# Recognition of TRANSPARENT TESTA 9-like by a helical minibinder

The target is the protein TRANSPARENT TESTA 9-like, from fabids.

Target sequence: MWLSFFRPLDRFSLQNFKYVVNELREIKVVDEHNKESVVDLLQSVVEIVTYGDKQDPMIFEYFMECQVLAEFLRVLKISRDSRIEIPLLQRFEHNDSKYG

Starting binder sequence: SELEEMEEEIEKAKKELKDEIAEVKAKGAVLNEMIASMPPEDAEELKEELKELDKTIEMLEKLLKVSRKLIKKIRRARRELAEEEQ

The predicted pose of the binder on its target:
Amino acid sequence: MWLSFFRPLDRFSLQNFKYVVNELREIKVVDEHNKESVVDLLQSVVEIVTYGDKQDPMIFEYFMECQVLAEFLRVLKISRDSRIEIPLLQRFEHNDSKYG
Amino acid sequence: SELEEMEEEIEKAKKELKDEIAEVKAKGAVLNEMIASMPPEDAEELKEELKELDKTIEMLEKLLKVSRKLIKKIRRARRELAEEEQ
Repeated sequence: MWLSFFRPLDRFSLQNFKYVVNELREIKVVDEHNKESVVDLLQSVVEIVTYGDKQDPMIFEYFMECQVLAEFLRVLKISRDSRIEIPLLQRFEHNDSKYG
Repeated sequence: SELEEMEEEIEKAKKELKDEIAEVKAKGAVLNEMIASMPPEDAEELKEELKELDKTIEMLEKLLKVSRKLIKKIRRARRELAEEEQ
């Protein structure tokens, strides 16, 4: 993330928050190529909203008006499903020989 | 009013966060049971996913804490507005 190298003030701006949220909206699939950057985006939302609690009420307005929580949870579930649920279901299936 | 609508939306957000935290914690409990019933060499991937679930819970709890503070601020503002209209 190029923006993660900038000073904290730029990183916590409403403009950067809008950028991070727009990046989240574009995520439809999580795979090995993007899974770390997806986690970084999710963490950025939490950090920016936590900062906005004390410093910038415009961040909260954007959070509420633009369905940011819904996008956050949608992406979080896609990321979790690709890593955990499908492999877990395959491992619950068991027979007299291990997968074999 | 706008303050009333904001309060309702934050209450929905708070409920969704609490439900998601409960769901993720339940998945963590299932992972712990699976890890306990399998050979250690087979469990490494599941242990890594358990760590990711813990990070997820931390993120959600931070958002929930912010939501609780925001709803307190909105309720205070509504109370002060009602007092001024008397």

All structures and binding effects here are model predictions, and experiments might show something different.

## The borders of the contact face

The first variant changes valine 66 to methionine and lysine 69 to tyrosine, both in the binder's second helix, and predicted affinity decreases sharply. Val66 rests against the target's Val49, Asp53 and Phe60, whereas methionine lies on Val49 and Thr50. Lys69 forms a salt bridge with the target's Asp53, which the uncharged tyrosine only grazes. Either mutation could be responsible, and the starting design remains the reference, the best design so far.

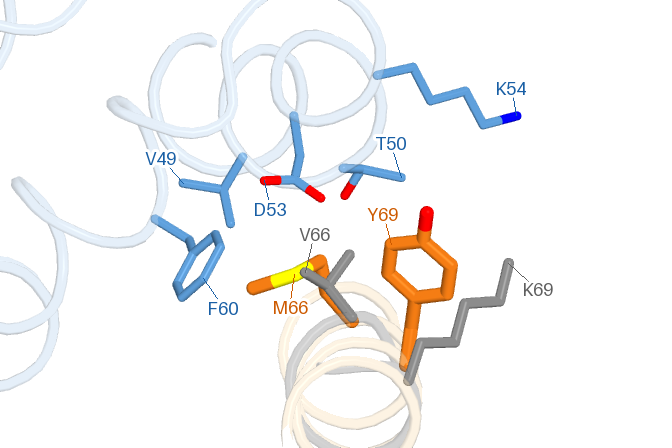
Valine 66 to methionine and lysine 69 to tyrosine near the target's Val49, Thr50, Asp53 and Phe60, with old side chains gray, new ones orange and target residues blue. The close-ups each come from a single predicted structure, whose polar contacts are dashed; the description keeps to bonds found in a majority of the models.

Mutating glutamate 9 to alanine, in the first helix, leaves predicted binding essentially unchanged. Both side chains merely brush the target's Met64, so the glutamate probably contributes little. The mutation is not kept.

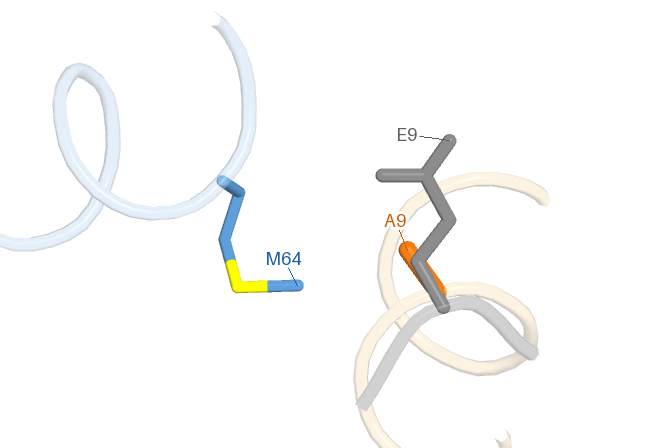
Glutamate 9 to alanine beside the target's Met64.

With leucine 53 changed to threonine in the second helix, the binder is about as likely to bind, by the model. Leucine lies against the target's Arg80 and Ile84, while the smaller threonine finds no lasting partner. The pose shifts, and new contacts, including binder Ala13 with target Leu69, may offset the loss. The reference stands.

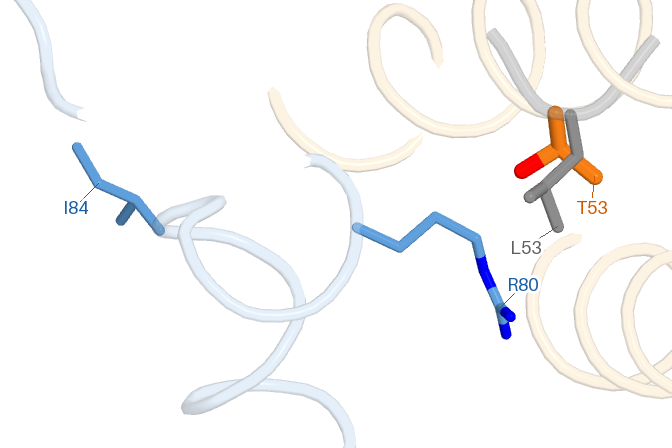
Leucine 53 to threonine, with the target's Arg80 and Ile84.

Leucine 46 to aspartate, near the start of the second helix, is also neutral for predicted affinity. A hydrophobic contact with the target's Leu88 gives way to a salt bridge with its Arg91. The binder's Glu45 loses its own bridge to that arginine, so the new pairing may simply replace an old one. Leu46 stays.

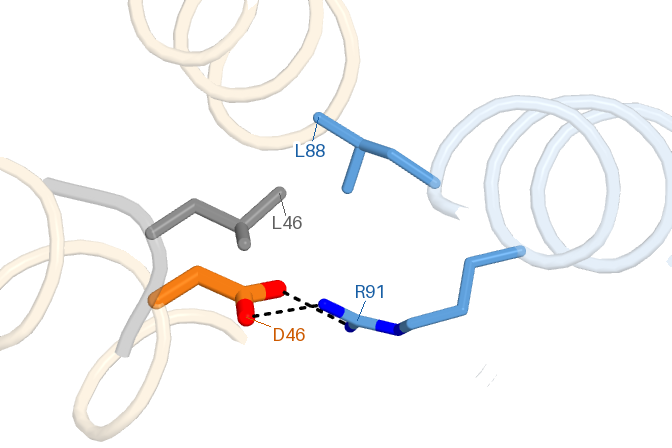
Leucine 46 to aspartate, with the target's Leu88 and Arg91.

## Around the target's Met64, Asp53 and Arg80

Isoleucine 10 to leucine in the first helix, together with lysine 69 to arginine in the second, makes predicted binding stronger. Leucine takes over the contact with the target's Met64, and arginine preserves the salt bridge to its Asp53. Arginine's guanidinium group may pair better with that carboxylate, but the contacts change too little to explain the gain or assign it to one mutation. This variant becomes the reference.

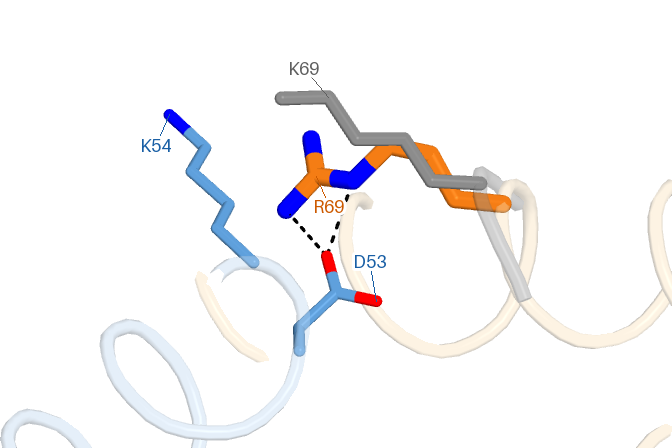
Lysine 69 to arginine, with the target's Asp53 and Lys54.

Changing glutamate 49 to leucine, in the second helix, has no appreciable effect on predicted affinity. Glutamate already touches the target's Ile84, and leucine extends the contact to Leu88. More hydrophobic contact apparently earns little in this region, and Glu49 is retained.

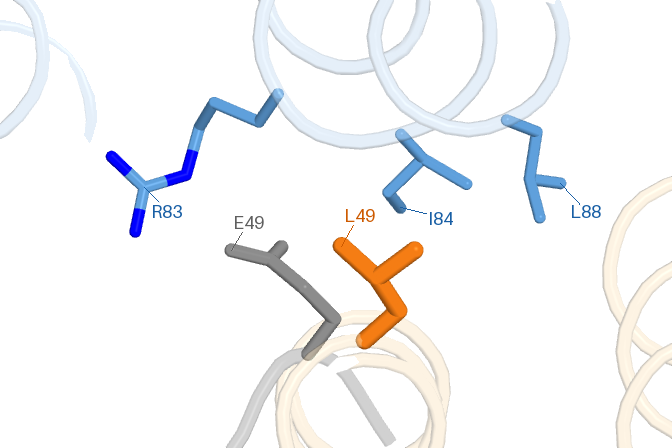
Glutamate 49 to leucine among the target's Arg83, Ile84 and Leu88.

When valine 24 in the first helix becomes lysine, the modelled interface deteriorates. Valine only skims the target's Arg80, whereas the longer lysine reaches its Leu76. The pose shifts, and the binder's Leu10, Leu17 and Met34 part from the target's Met64, Leu69 and Phe92, respectively, although other contacts form. A long cation may be hard to accommodate between a leucine and an arginine. The mutation is discarded.

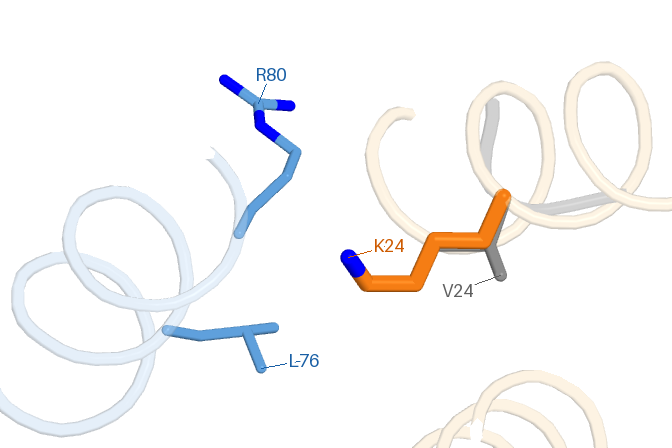
Valine 24 to lysine, with the target's Leu76 and Arg80.

Leucine 10 to alanine leaves predicted binding about where it is. The shortened first-helix side chain all but loses contact with the target's Met64, which suggests that this packing matters little. It also hints that Arg69 supplies the earlier gain, though no variant tests that mutation alone. The reference keeps Leu10.

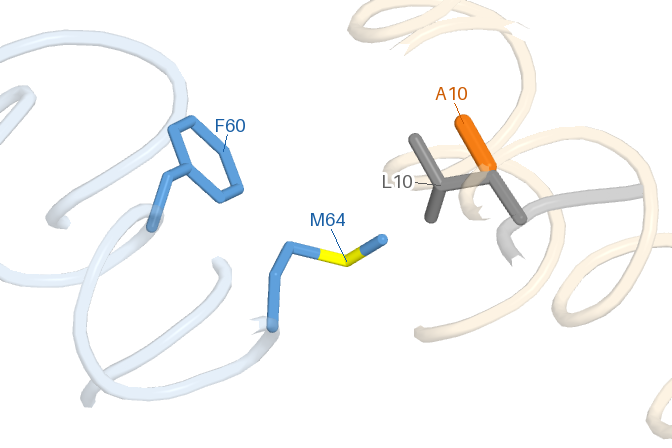
Leucine 10 to alanine near the target's Phe60 and Met64.

Arginine 69 to tyrosine, this time with no accompanying mutation, gives a predicted loss. The salt bridge to the target's Asp53 disappears, and the binder adopts a different pose in which tyrosine makes only glancing contact with the target's Val46. Both variants carrying Tyr69 thus fare worse, consistent with a preference for positive charge here. Arg69 stays.

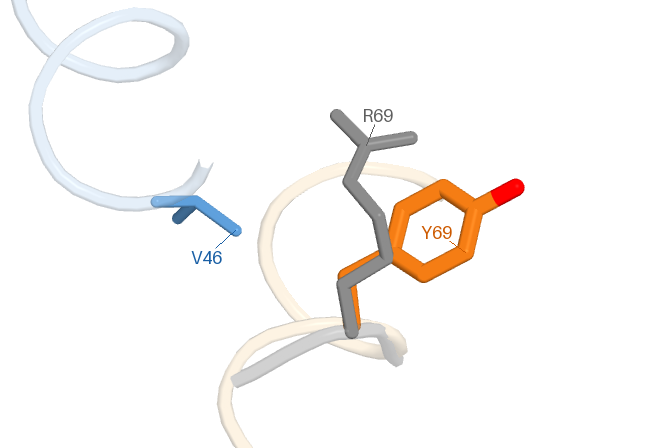
Arginine 69 to tyrosine near the target's Val46, with the old binder laid onto the new pose.

## The hydrophobic patch and its polar neighbours

Glutamate 52 to aspartate and valine 66 to histidine, both in the second helix, together make predicted binding weaker. Either acid at position 52 pairs with the target's Arg83. Histidine keeps valine's contacts with the target's Val49 and Asp53 and adds hydrogen bonds to Thr50 and Asp53. These may not repay the cost of burying a larger, polar ring, although the shorter acid could also be responsible. Neither mutation is adopted.

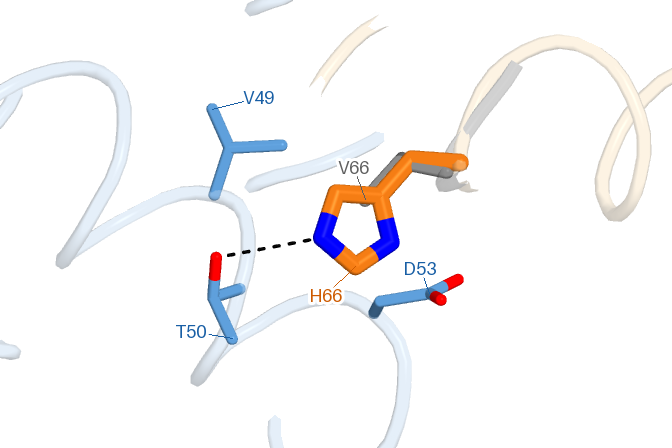
Valine 66 to histidine, with the target's Val49, Thr50 and Asp53.

Combining glutamate 20 to glutamine in the first helix with lysine 73 to histidine in the second produces no clear change in predicted affinity. Glu20 touches the target's Lys77 and bridges to its Arg80, while glutamine just grazes its Leu73. Lys73 binds both the side chain and backbone of the target's Asp53, while histidine holds no stable contact. These salt bridges seem dispensable, perhaps because water competes for them. The reference is unchanged.

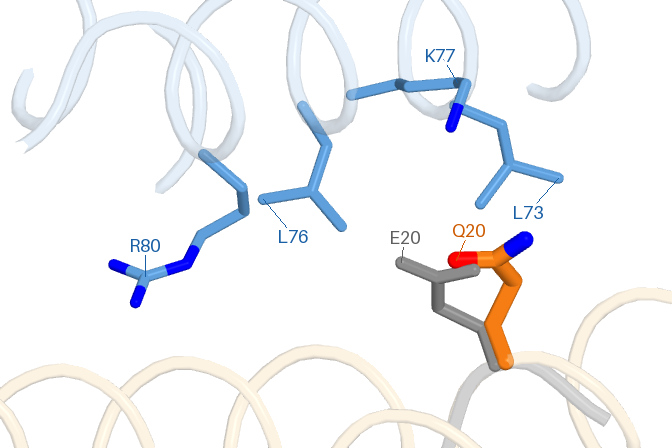
Glutamate 20 to glutamine near the target's Leu73, Leu76, Lys77 and Arg80.

A variant with leucine 10 changed to tyrosine and leucine 63 to phenylalanine is less likely to bind, by the model. Tyr10 keeps the contact with the target's Met64, spreads onto its Phe63 and Leu69, and hydrogen bonds to its backbone. In the second helix, the binder's Leu63 sits on the target's Val46, Val49 and Phe72, and phenylalanine also reaches Val45, Phe63 and Leu69. Yet binder Leu17 leaves target Leu69, and binder Thr56 leaves target Leu76. One or both rings may disturb the fit, and both mutations are dropped.

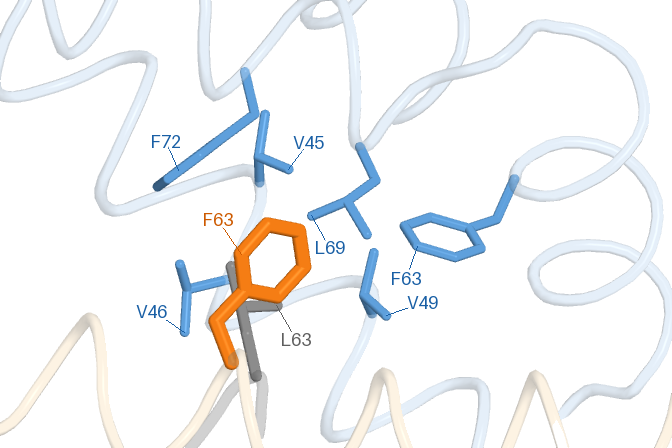
Leucine 63 to phenylalanine among the target's Val45, Val46, Val49, Phe63, Leu69 and Phe72.

Predicted affinity decreases when methionine 59, midway along the second helix, becomes histidine. Methionine lies across the target's Leu42, Gln43 and Val46, but histidine no longer reaches Leu42. A flexible, nonpolar chain probably fits this largely hydrophobic surface better than a rigid, polar ring. Met59 is retained.

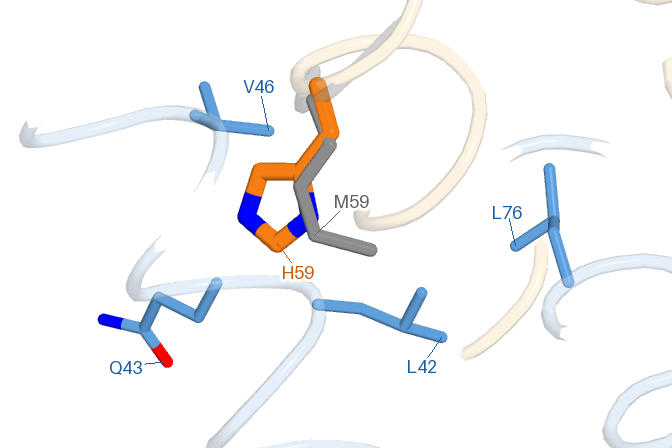
Methionine 59 to histidine, with the target's Leu42, Gln43, Val46 and Leu76.

## Along the binder's second helix

Threonine 56 to aspartate brings a large predicted gain. Threonine rests on the target's Leu76, and aspartate preserves that contact while adding a salt bridge to its Arg83. The position lies where hydrophobic surface meets basic residues, so a short acid can plausibly satisfy a charge without sacrificing packing. This variant is the new reference.

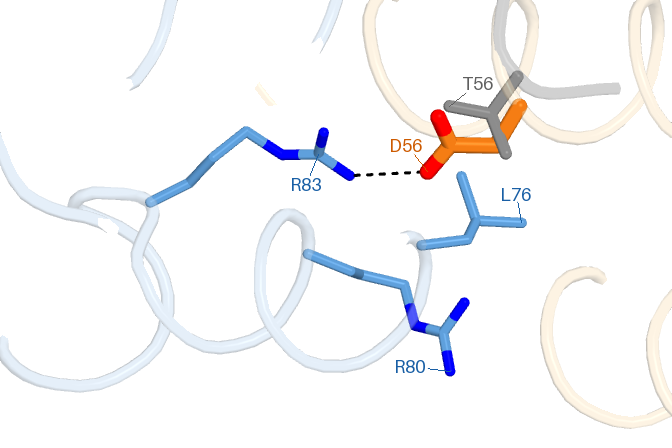
Threonine 56 to aspartate, with the target's Leu76, Arg80 and Arg83.

With leucine 70 changed to glutamine, the modelled interface improves. Glutamine lies against the target's Phe60, as leucine does, and its amide adds a hydrogen bond to the target's Asp53. The binder's Lys73 gives up its salt bridge to that aspartate, apparently at little cost. A side chain with a nonpolar stem and a polar tip seems to suit this boundary, and Gln70 joins the reference.

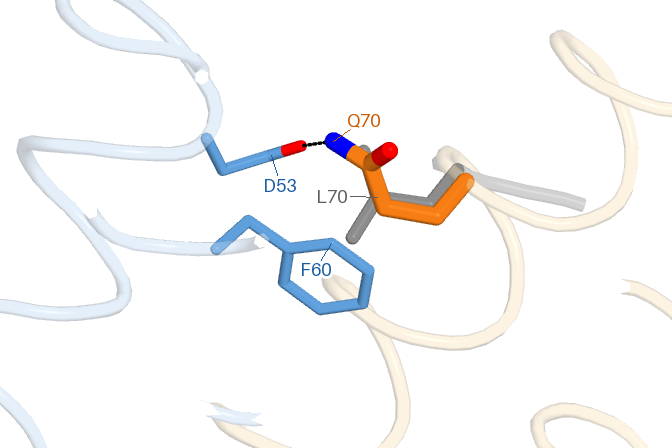
Leucine 70 to glutamine, with the target's Asp53 and Phe60.

Lysine 51 to arginine makes no real difference to predicted binding. Neither side chain maintains contact with the target, so exchanging one positive charge for another probably leaves the interface undisturbed. Lys51 stays.

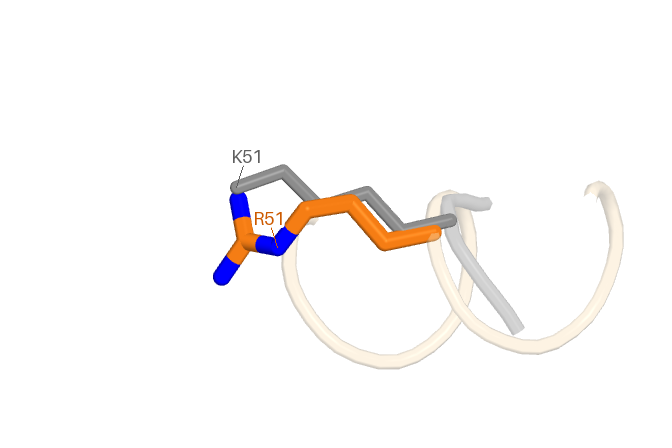
Lysine 51 to arginine, with no target residue close enough to be drawn.

## The interface as a whole

The best design overall carries isoleucine 10 to leucine, threonine 56 to aspartate, lysine 69 to arginine and leucine 70 to glutamine. Its predicted binding is much stronger than that of the starting design, and its interface is modelled with confidence.

Final binder sequence: SELEEMEEELEKAKKELKDEIAEVKAKGAVLNEMIASMPPEDAEELKEELKELDKDIEMLEKLLKVSRRQIKKIRRARRELAEEEQ

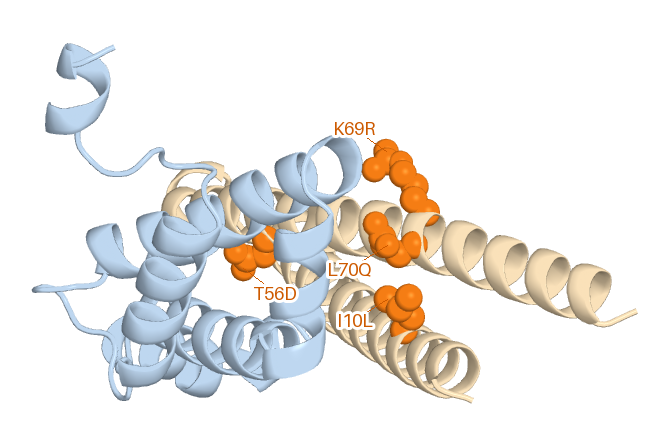
The final complex, with the target pale blue, the binder pale orange and side chains that differ from the start shown as orange spheres.

The predictions favor a binder that lays aliphatic side chains on the target's hydrophobic patch and matches the charges at either end. The binder's Met59, Leu60, Leu63 and Val66 cover that patch, which includes the target's Leu42, Val46, Val49, Phe72 and Leu76. At one end, binder position 56 is best served by a short acid facing the target's Arg83. At the other, the target's Asp53 is best met by a positive charge at position 69 and by glutamine at position 70, which also stays against the target's Phe60. Binder positions 9, 20, 46, 49, 51, 53 and 73 tolerate the replacements tried, and position 10 accepts alanine.

The predictions disfavor lysine at binder position 24, histidine at 59 and tyrosine at 69. Larger side chains at 63 and 66, and tyrosine at 10, also warrant caution, though each appears only alongside another mutation. Extra contacts alone do not ensure a predicted gain: the single mutations that help add a matching polar partner while keeping the packing already in place.